Researcher: The target is a DUF5666 domain-containing protein from Opitutaceae: MLRVVRLWVGGFLAVSAVGGLWAQAQPIPEVEAGPLPAFYQRATVATAKTSIYIGNVKLTTEPFIRNGEVYSTRYVAKVFPLFFMSESGRISITITDDDLRRLAAGERVQFNGEGFDTSEEPRRIEGHADPADERSGKIKVRVWVSKNIELIFNTTYRFDG

The starting minibinder is: MEFVKTVKFELKGYRFIEDIYKDGDKYLVDMKYFDEDGNEYSASFYNDNLEKMFEVIEELQEQ

The two are predicted to dock like this:
Amino acid sequence: MLRVVRLWVGGFLAVSAVGGLWAQAQPIPEVEAGPLPAFYQRATVATAKTSIYIGNVKLTTEPFIRNGEVYSTRYVAKVFPLFFMSESGRISITITDDDLRRLAAGERVQFNGEGFDTSEEPRRIEGHADPADERSGKIKVRVWVSKNIELIFNTTYRFDG
Amino acid sequence: MEFVKTVKFELKGYRFIEDIYKDGDKYLVDMKYFDEDGNEYSASFYNDNLEKMFEVIEELQEQ
């Protein structure tokens, strides 16, 4: 499994959710000591495609499940028309509780993560989430497969835990 | 639509033939490839940067 166009995922994350943070021209902020809403425990990310110039990569993920501050899932990436380069694997994206509170306040949140193909070869994942409402928004994710090959996925997320 | 060139290369044991056509500001790539048993796979897709496509092919071949 050494296909050059390494697949990986739009690890996503985040939503505007409760947090009572400073997007508030609103009531006086309260102490944010309480737990995050339960819906943050699970996120879904819409299927995305990106061009790799010799074809495209369609990325599909299972729902992300949060354990601690890490969202994890499995993915399938289909490479058209180079079907022999298709792969599957797993993804982990770190989003802290503070990141989620910032996202709930309507702020863009940056995130990092890793993807692992079936051979467990790691790839670095970087991206950001732009909230549209308390539970959903848009994400942009980059994966550098190699020196000159970069995958960029633009898609949407929804927290639905 | 105007024919540009045919490109042949090998990648990961598959033999490739691409016929490239210019269609306005984009290119239509008519791709075929064959596995070692001789099975043919084919597809067509649009591309807006041939130079980048060739760079990707070269990088894939180096693995």
């Amino acid at each position: 499994m050494l296909r050059v166009v390494r697949l990986w995922v739009g690890g996503f994350l985040a939503v505007s959710a409760v947090g009572g943070l400073w997007a508030q021209a609103q009531p006086i902020p309260e102490v944010e000591a309480g737990p995050l809403p339960a819906f943050y425990q699970r996120a879904t990310v819409a299927t995305a495609k990106t061009s790799i110039y010799i074809g495209n990569v369609k990325l599909t993920t299972e729902p992300f499940i949060r354990n601690g501050e890490v969202y994890s899932t499995r993915y399938v990436a289909k490479v058209f028309p180079l079907f022999f380069m298709s792969e599957s694997g797993r993804i982990s994206i770190t989003i802290t509780d503070d990141d989620l509170r910032r996202l709930a306040a309507g702020e863009r949140v940056q995130f990092n993560g890793e993807g692992f193909d079936t051979s467990e070869e790691p790839r670095r994942i970087e991206g950001h989430a732009d909230p549209a409402d308390e539970r959903s928004g848009k994400i942009k994710v980059r994966v550098w497969v190699s020196k000159n090959i970069e995958l960029i996925f633009n898609t949407t997320y929804r927290f639905d835990g | 639509m105007e024919f540009v060139k045919t490109v042949k290369f090998e990648l990961k044991g598959y033999r490739f033939i691409e016929d490239i056509y210019k269609d306005g500001d984009k290119y239509l790539v008519d791709m075929k490839y064959f596995d070692e048993d001789g099975n043919e796979y084919s597809a067509s897709f649009y591309n807006d940067n041939l130079e980048k496509m060739f760079e990707v092919i070269e990088e894939l071949q180096e693995q």

How does it sit?

Modeller: Its strands and nearby loops cover the target's Phe80, Pro81, Leu82 and Phe84. Its last strand and helix meet the target's Tyr53 and Ile54, and the helix also reaches Met85 and the stretch from Ser146 to Ile149. All structures and outcomes here are computed, so any statement about binding is a prediction.

Researcher: What does tyrosine in place of the binder's Leu60 do?

Modeller: It ranks worse than the start. Leucine, on the helix, rests against the target's Met85 and Ile149. The variant has no reliable placement, so crowding by the larger ring is only a guess.

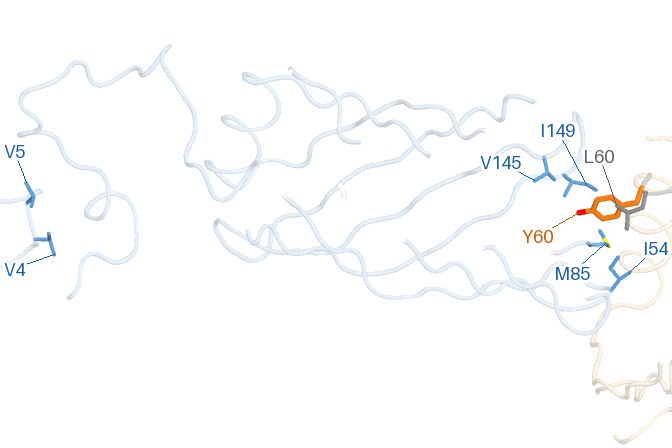
Tyrosine in place of Leu60 near target Ile54, Met85 and Ile149, with the old side chain gray, the new orange and the target blue. Only one of the repeated predictions is pictured each time, with dashes for its possible hydrogen bonds; the description keeps to bonds found in a majority of the models.

Researcher: And valine in place of Glu36, threonine in place of Asn47 and aspartate in place of Glu59?

Modeller: Together they are expected to enhance affinity, and become the running best. Position 36 makes no lasting contact either way, and threonine keeps the hydrogen bond to the target's Tyr53 backbone. The shorter aspartate still bonds to target Ser146, while its backbone partner shifts from Lys147 and Asn148 to Ile149. No single swap can take the credit.

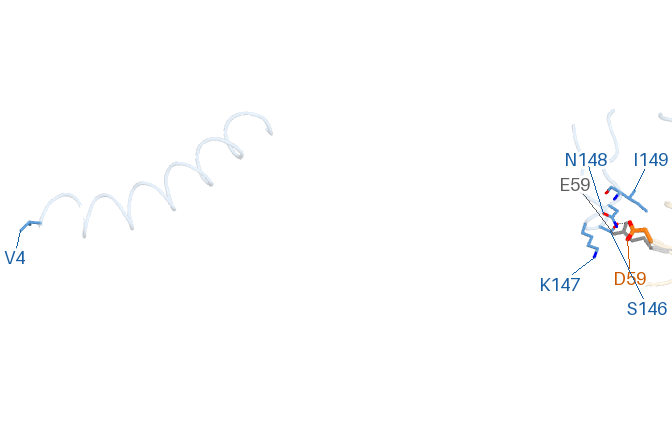
Aspartate in place of Glu59, with target Ser146, Lys147, Asn148 and Ile149.

Researcher: What about aspartate in place of Ser44?

Modeller: It is predicted to be tolerated, without gain, so the running best stands. Both residues only graze the target's Phe80 from their strand, which probably leaves room for a charge.

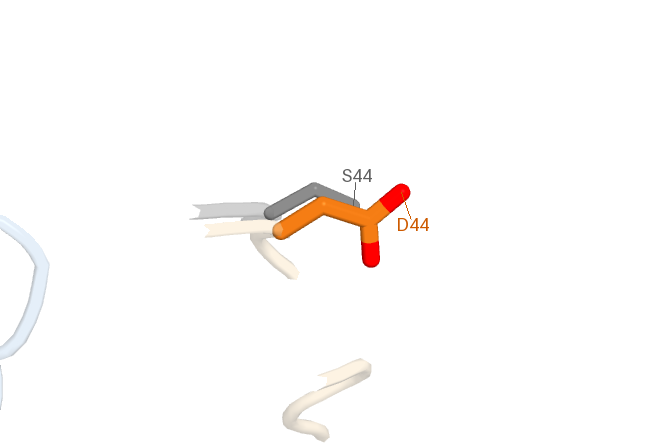
Aspartate in place of Ser44, with no target residue near enough to draw.

Researcher: Alanine in place of Asp59?

Modeller: That ranks about level and is not kept. Alanine still touches the target's Ile149 but gives up the hydrogen bonds, suggesting they add little here, perhaps because water competes for them.

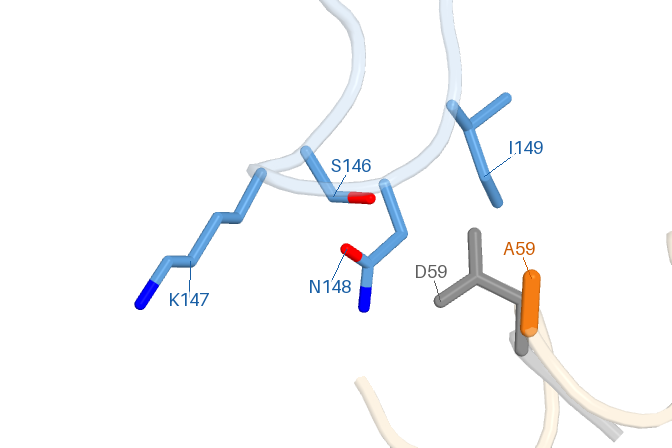
Alanine in place of Asp59, with target Ser146 through Ile149.

Researcher: How about leucine in place of Tyr14 and glutamine in place of Glu40?

Modeller: The pair is predicted to be tolerated, but is not adopted. Leucine covers the target's Phe84 as tyrosine does, so a ring seems optional there. Position 40 stays clear of the target.

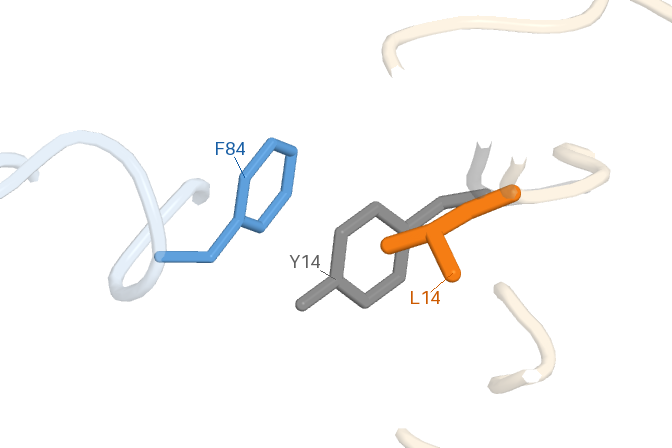
Leucine in place of Tyr14, with target Phe84.

Researcher: Histidine in place of Lys12, with leucine in place of Phe45?

Modeller: The ranking hardly moves, and the running best stays. Loop position 12 trades the target's Phe84 for Met85. Leucine retains phenylalanine's hydrophobic contacts with target Ile54 and Pro81, which may be enough.

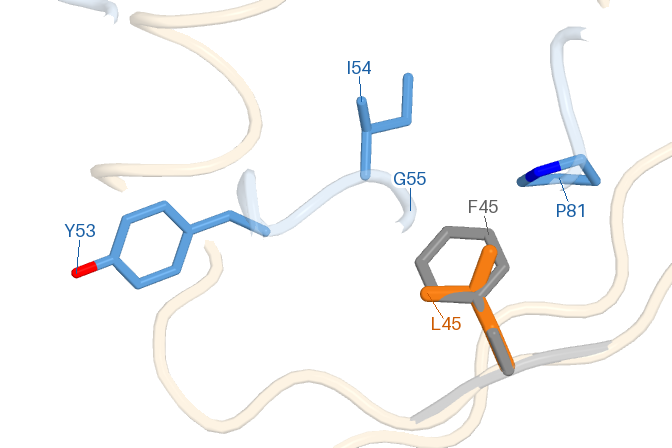
Leucine in place of Phe45, with target Tyr53, Ile54, Gly55 and Pro81, the old binder overlaid on the new pose.

Researcher: What of tyrosine in place of Phe16 and alanine in place of Ser44?

Modeller: These are expected to hurt. Tyrosine still meets the target's Leu82 and Phe84, and position 44 remains marginal, but binder Tyr33 loses Phe84 and Ala43 loses Phe80. A hydroxyl may sit poorly in this greasy patch, though the trial does not isolate it.

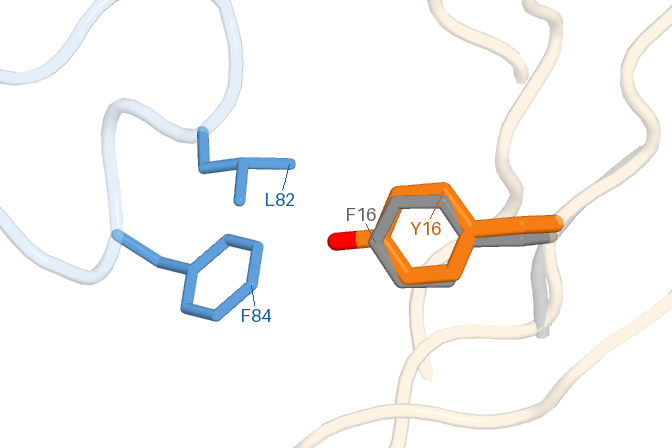
Tyrosine in place of Phe16, with target Leu82 and Phe84.

Researcher: And proline in place of Tyr33?

Modeller: It is predicted to be advantageous and joins the running best. The loop tyrosine hydrogen-bonds to the target backbone at Pro81 and Phe83 and touches Phe84, whereas proline makes no stable contact. Elsewhere, binder Phe9 gains Ile54, Leu11 gains Leu82 and Lys12 gains Met85, while Met31 loses Ile54 and Leu82. Removing the ring may let the binder settle differently.

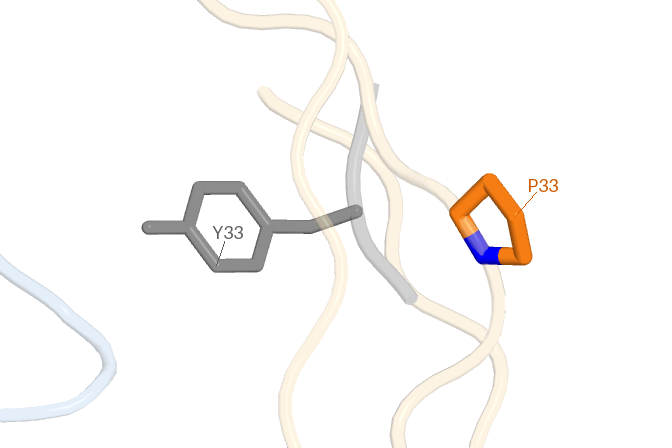
Proline in place of Tyr33, the old binder overlaid on the new pose, with no target residue near enough to draw.

Researcher: Isoleucine in place of Tyr14, tyrosine in place of Phe34 and tryptophan in place of Ser44?

Modeller: This set ranks worse. Isoleucine keeps the target's Phe84, and tryptophan merely brushes Phe80. Position 34 exchanges packing against target Phe83 for a hydrogen bond to the Pro81 backbone, possibly a poor trade. Binder Leu11 and Lys12 also lose contacts.

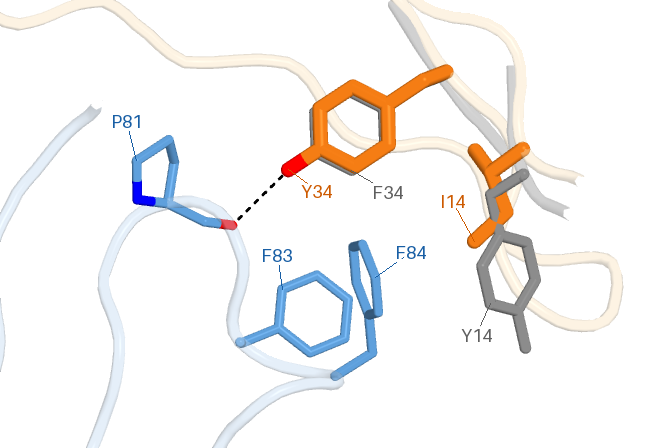
Tyrosine in place of Phe34 and isoleucine in place of Tyr14, with target Pro81, Phe83 and Phe84.

Researcher: What about isoleucine in place of Phe16 and glycine in place of Ala43?

Modeller: They are expected to reduce affinity. Isoleucine still reaches the target's Leu82 and Phe84, but glycine lacks the methyl that nestles against Phe80 and Pro81. Glycine can also loosen a strand, and either swap could be responsible.

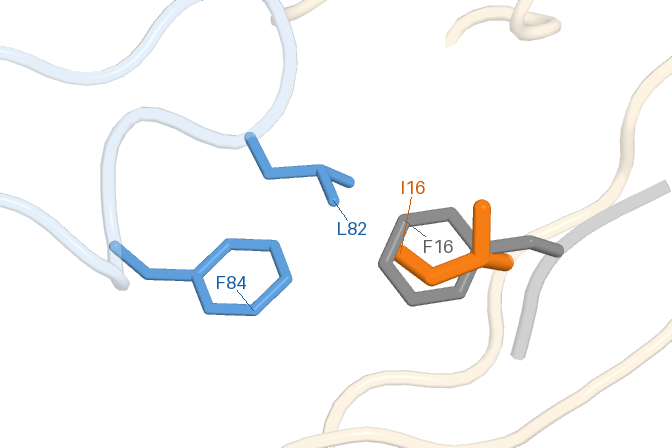
Isoleucine in place of Phe16, with target Leu82 and Phe84.

Researcher: Isoleucine in place of the binder's Met53?

Modeller: That is predicted to be severely damaging. Both residues contact the target's Tyr53 and Ile54, yet binder Phe9, Leu11 and Met31 lose partners as other contacts form. Perhaps the stiff, branched side chain fits this helix position less well than flexible methionine and shifts the interface.

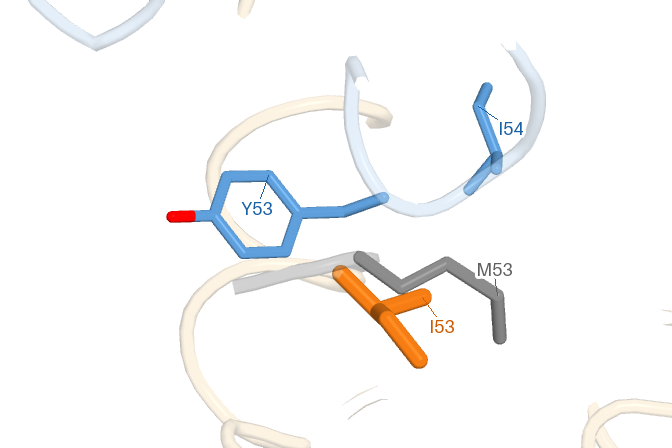
Isoleucine in place of binder Met53, with target Tyr53 and Ile54.

Researcher: Tyrosine in place of Phe16, tyrosine in place of Met31 and asparagine in place of Asp59?

Modeller: The trio ranks far worse. The original residues meet the target's Leu82 and Phe84, Pro81, and the Ser146 loop region, respectively. The variant cannot be placed with confidence, so contacts offer no explanation.

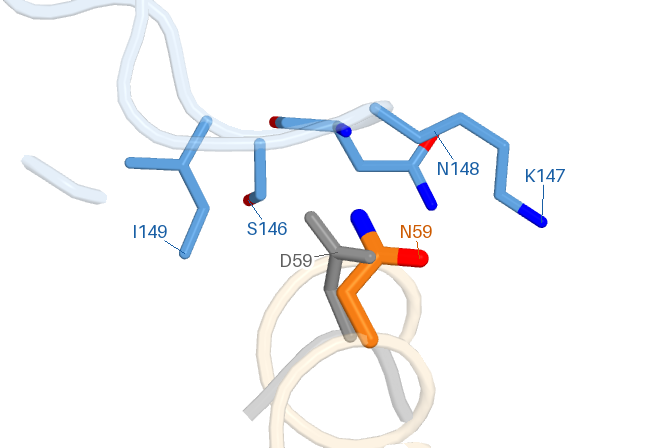
Asparagine in place of Asp59, with target Ser146 through Ile149, the variant overlaid on the earlier pose.

Researcher: And phenylalanine in place of Thr47?

Modeller: It is expected to hurt badly. Threonine lies against the target's Tyr53 and hydrogen-bonds to its backbone. Phenylalanine cannot make that bond and scarcely reaches the residue. Since asparagine also makes it, a small polar side chain seems to suit this strand position.

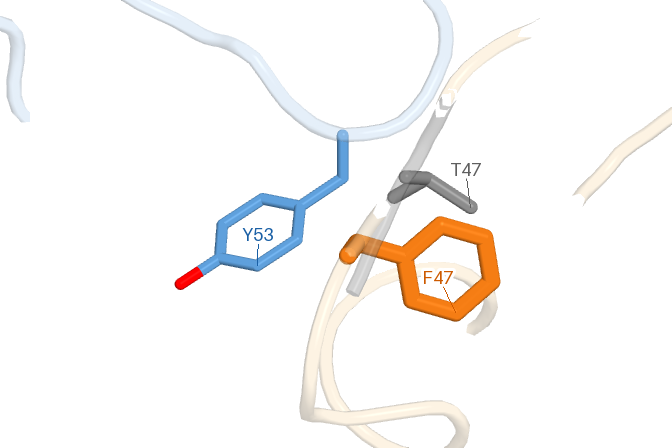
Phenylalanine in place of Thr47, with target Tyr53.

Researcher: How do valine in place of Phe16 and aspartate in place of Glu55 fare?

Modeller: They are expected to reduce affinity sharply. Valine loses the target's Leu82 and only skims Phe84, while helix position 55 still touches Asn148. Binder Phe34 and Val36 also lose target Phe83. An underfilled hydrophobic patch is a plausible cause, though aspartate may contribute.

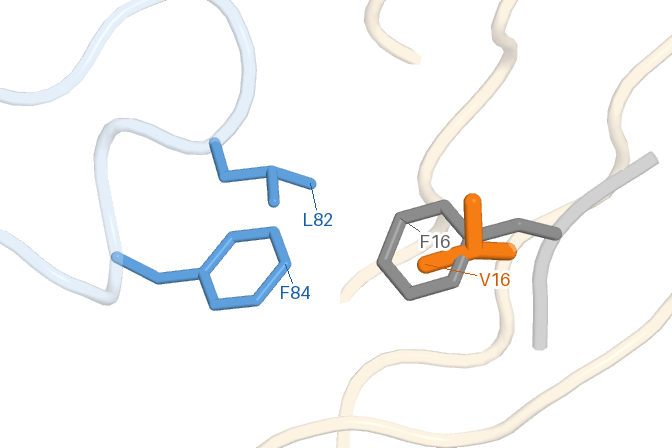
Valine in place of Phe16, with target Leu82 and Phe84.

Researcher: Isoleucine in place of Phe45, with tyrosine in place of Glu55?

Modeller: The combination ranks worse. Isoleucine holds the target's Ile54 and Pro81 but misses Gly55, and tyrosine keeps Asn148. Binder Phe9, Phe34 and Ala43 shed contacts, hinting at a looser fit from either swap.

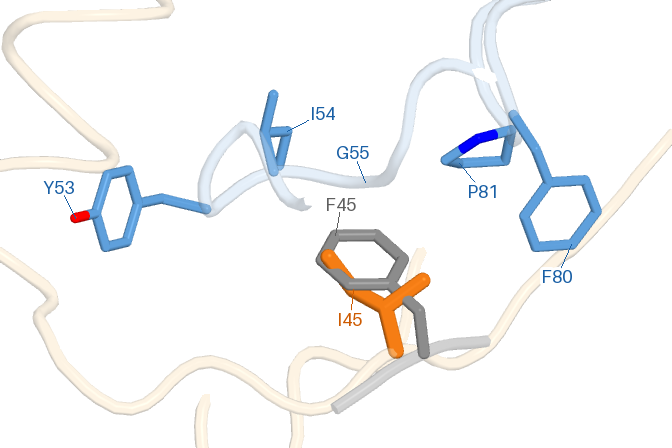
Isoleucine in place of Phe45, with target Ile54, Gly55 and Pro81.

Researcher: What about threonine in place of Asp48 and valine in place of Glu55?

Modeller: These are expected to help, and both enter the running best. Loop position 48 remains at the fringe of the target's Tyr53, and valine contacts Asn148 as glutamate does. Binder Gln63 gains a hydrogen bond to target Ser146, while a few other contacts lapse. Shedding two charges near the interface may make it easier to exclude water.

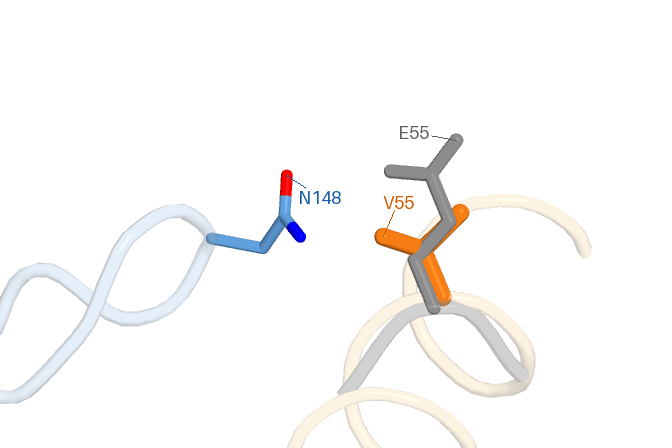
Valine in place of Glu55, with target Asn148.

Researcher: Lysine in place of Val36 and glutamate in place of Val55?

Modeller: That is predicted to be very damaging. Val36 now lies against the target's Phe83 and Phe84, but lysine makes no lasting contact, and binder Phe34 loses Phe83 too. Glutamate only grazes target Asn148. Both sites seem to prefer uncharged side chains, though their effects cannot be separated.

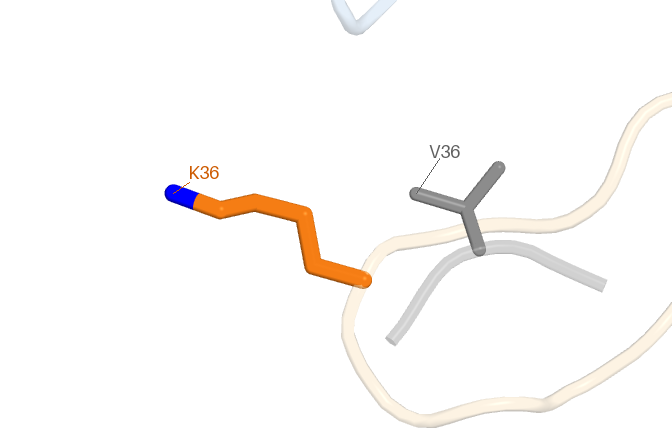
Lysine in place of Val36, the old binder overlaid on the new pose, with no target residue near enough to draw.

Researcher: Which design is best overall?

Modeller: The one carrying Pro33, Val36, Thr47, Thr48, Val55 and Asp59. It ranks far better than the start, with a confidently predicted interface: MEFVKTVKFELKGYRFIEDIYKDGDKYLVDMKPFDVDGNEYSASFYTTNLEKMFVVIEDLQEQ

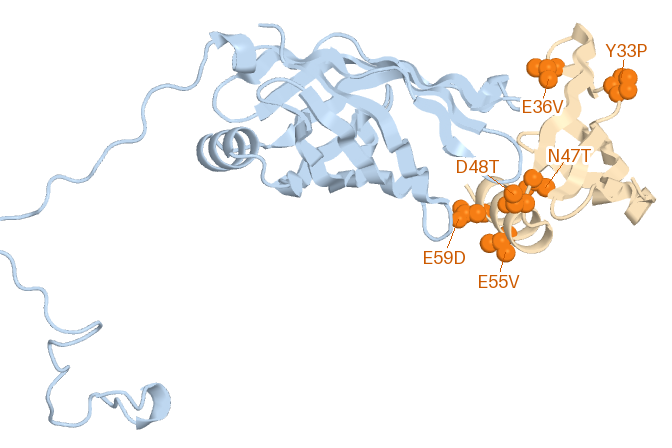
The final complex, target pale blue and binder pale orange, with side chains that differ from the start as orange spheres.

Researcher: So what does this target want from a binder?

Modeller: The predictions favor hydrophobic cover for the target's Phe80 through Phe84, supplied by binder Leu11, Phe16, Phe34, Val36 and Ala43, with tyrosine or leucine at 14 and proline at 33. Around the target's Tyr53 and Ile54, they favor phenylalanine or leucine at binder position 45, methionine at 53 and a small hydrogen-bonding residue at 47. Near target Asn148 and Ile149, they favor binder Val55 and Leu60, while the hydrogen bonds from 59 look dispensable.

They argue against phenylalanine at 47, isoleucine at 53 and tyrosine at 60. Less certainly, because the swaps come in groups, they also discourage replacing Phe16, removing Ala43's methyl or putting charges at 36 and 55.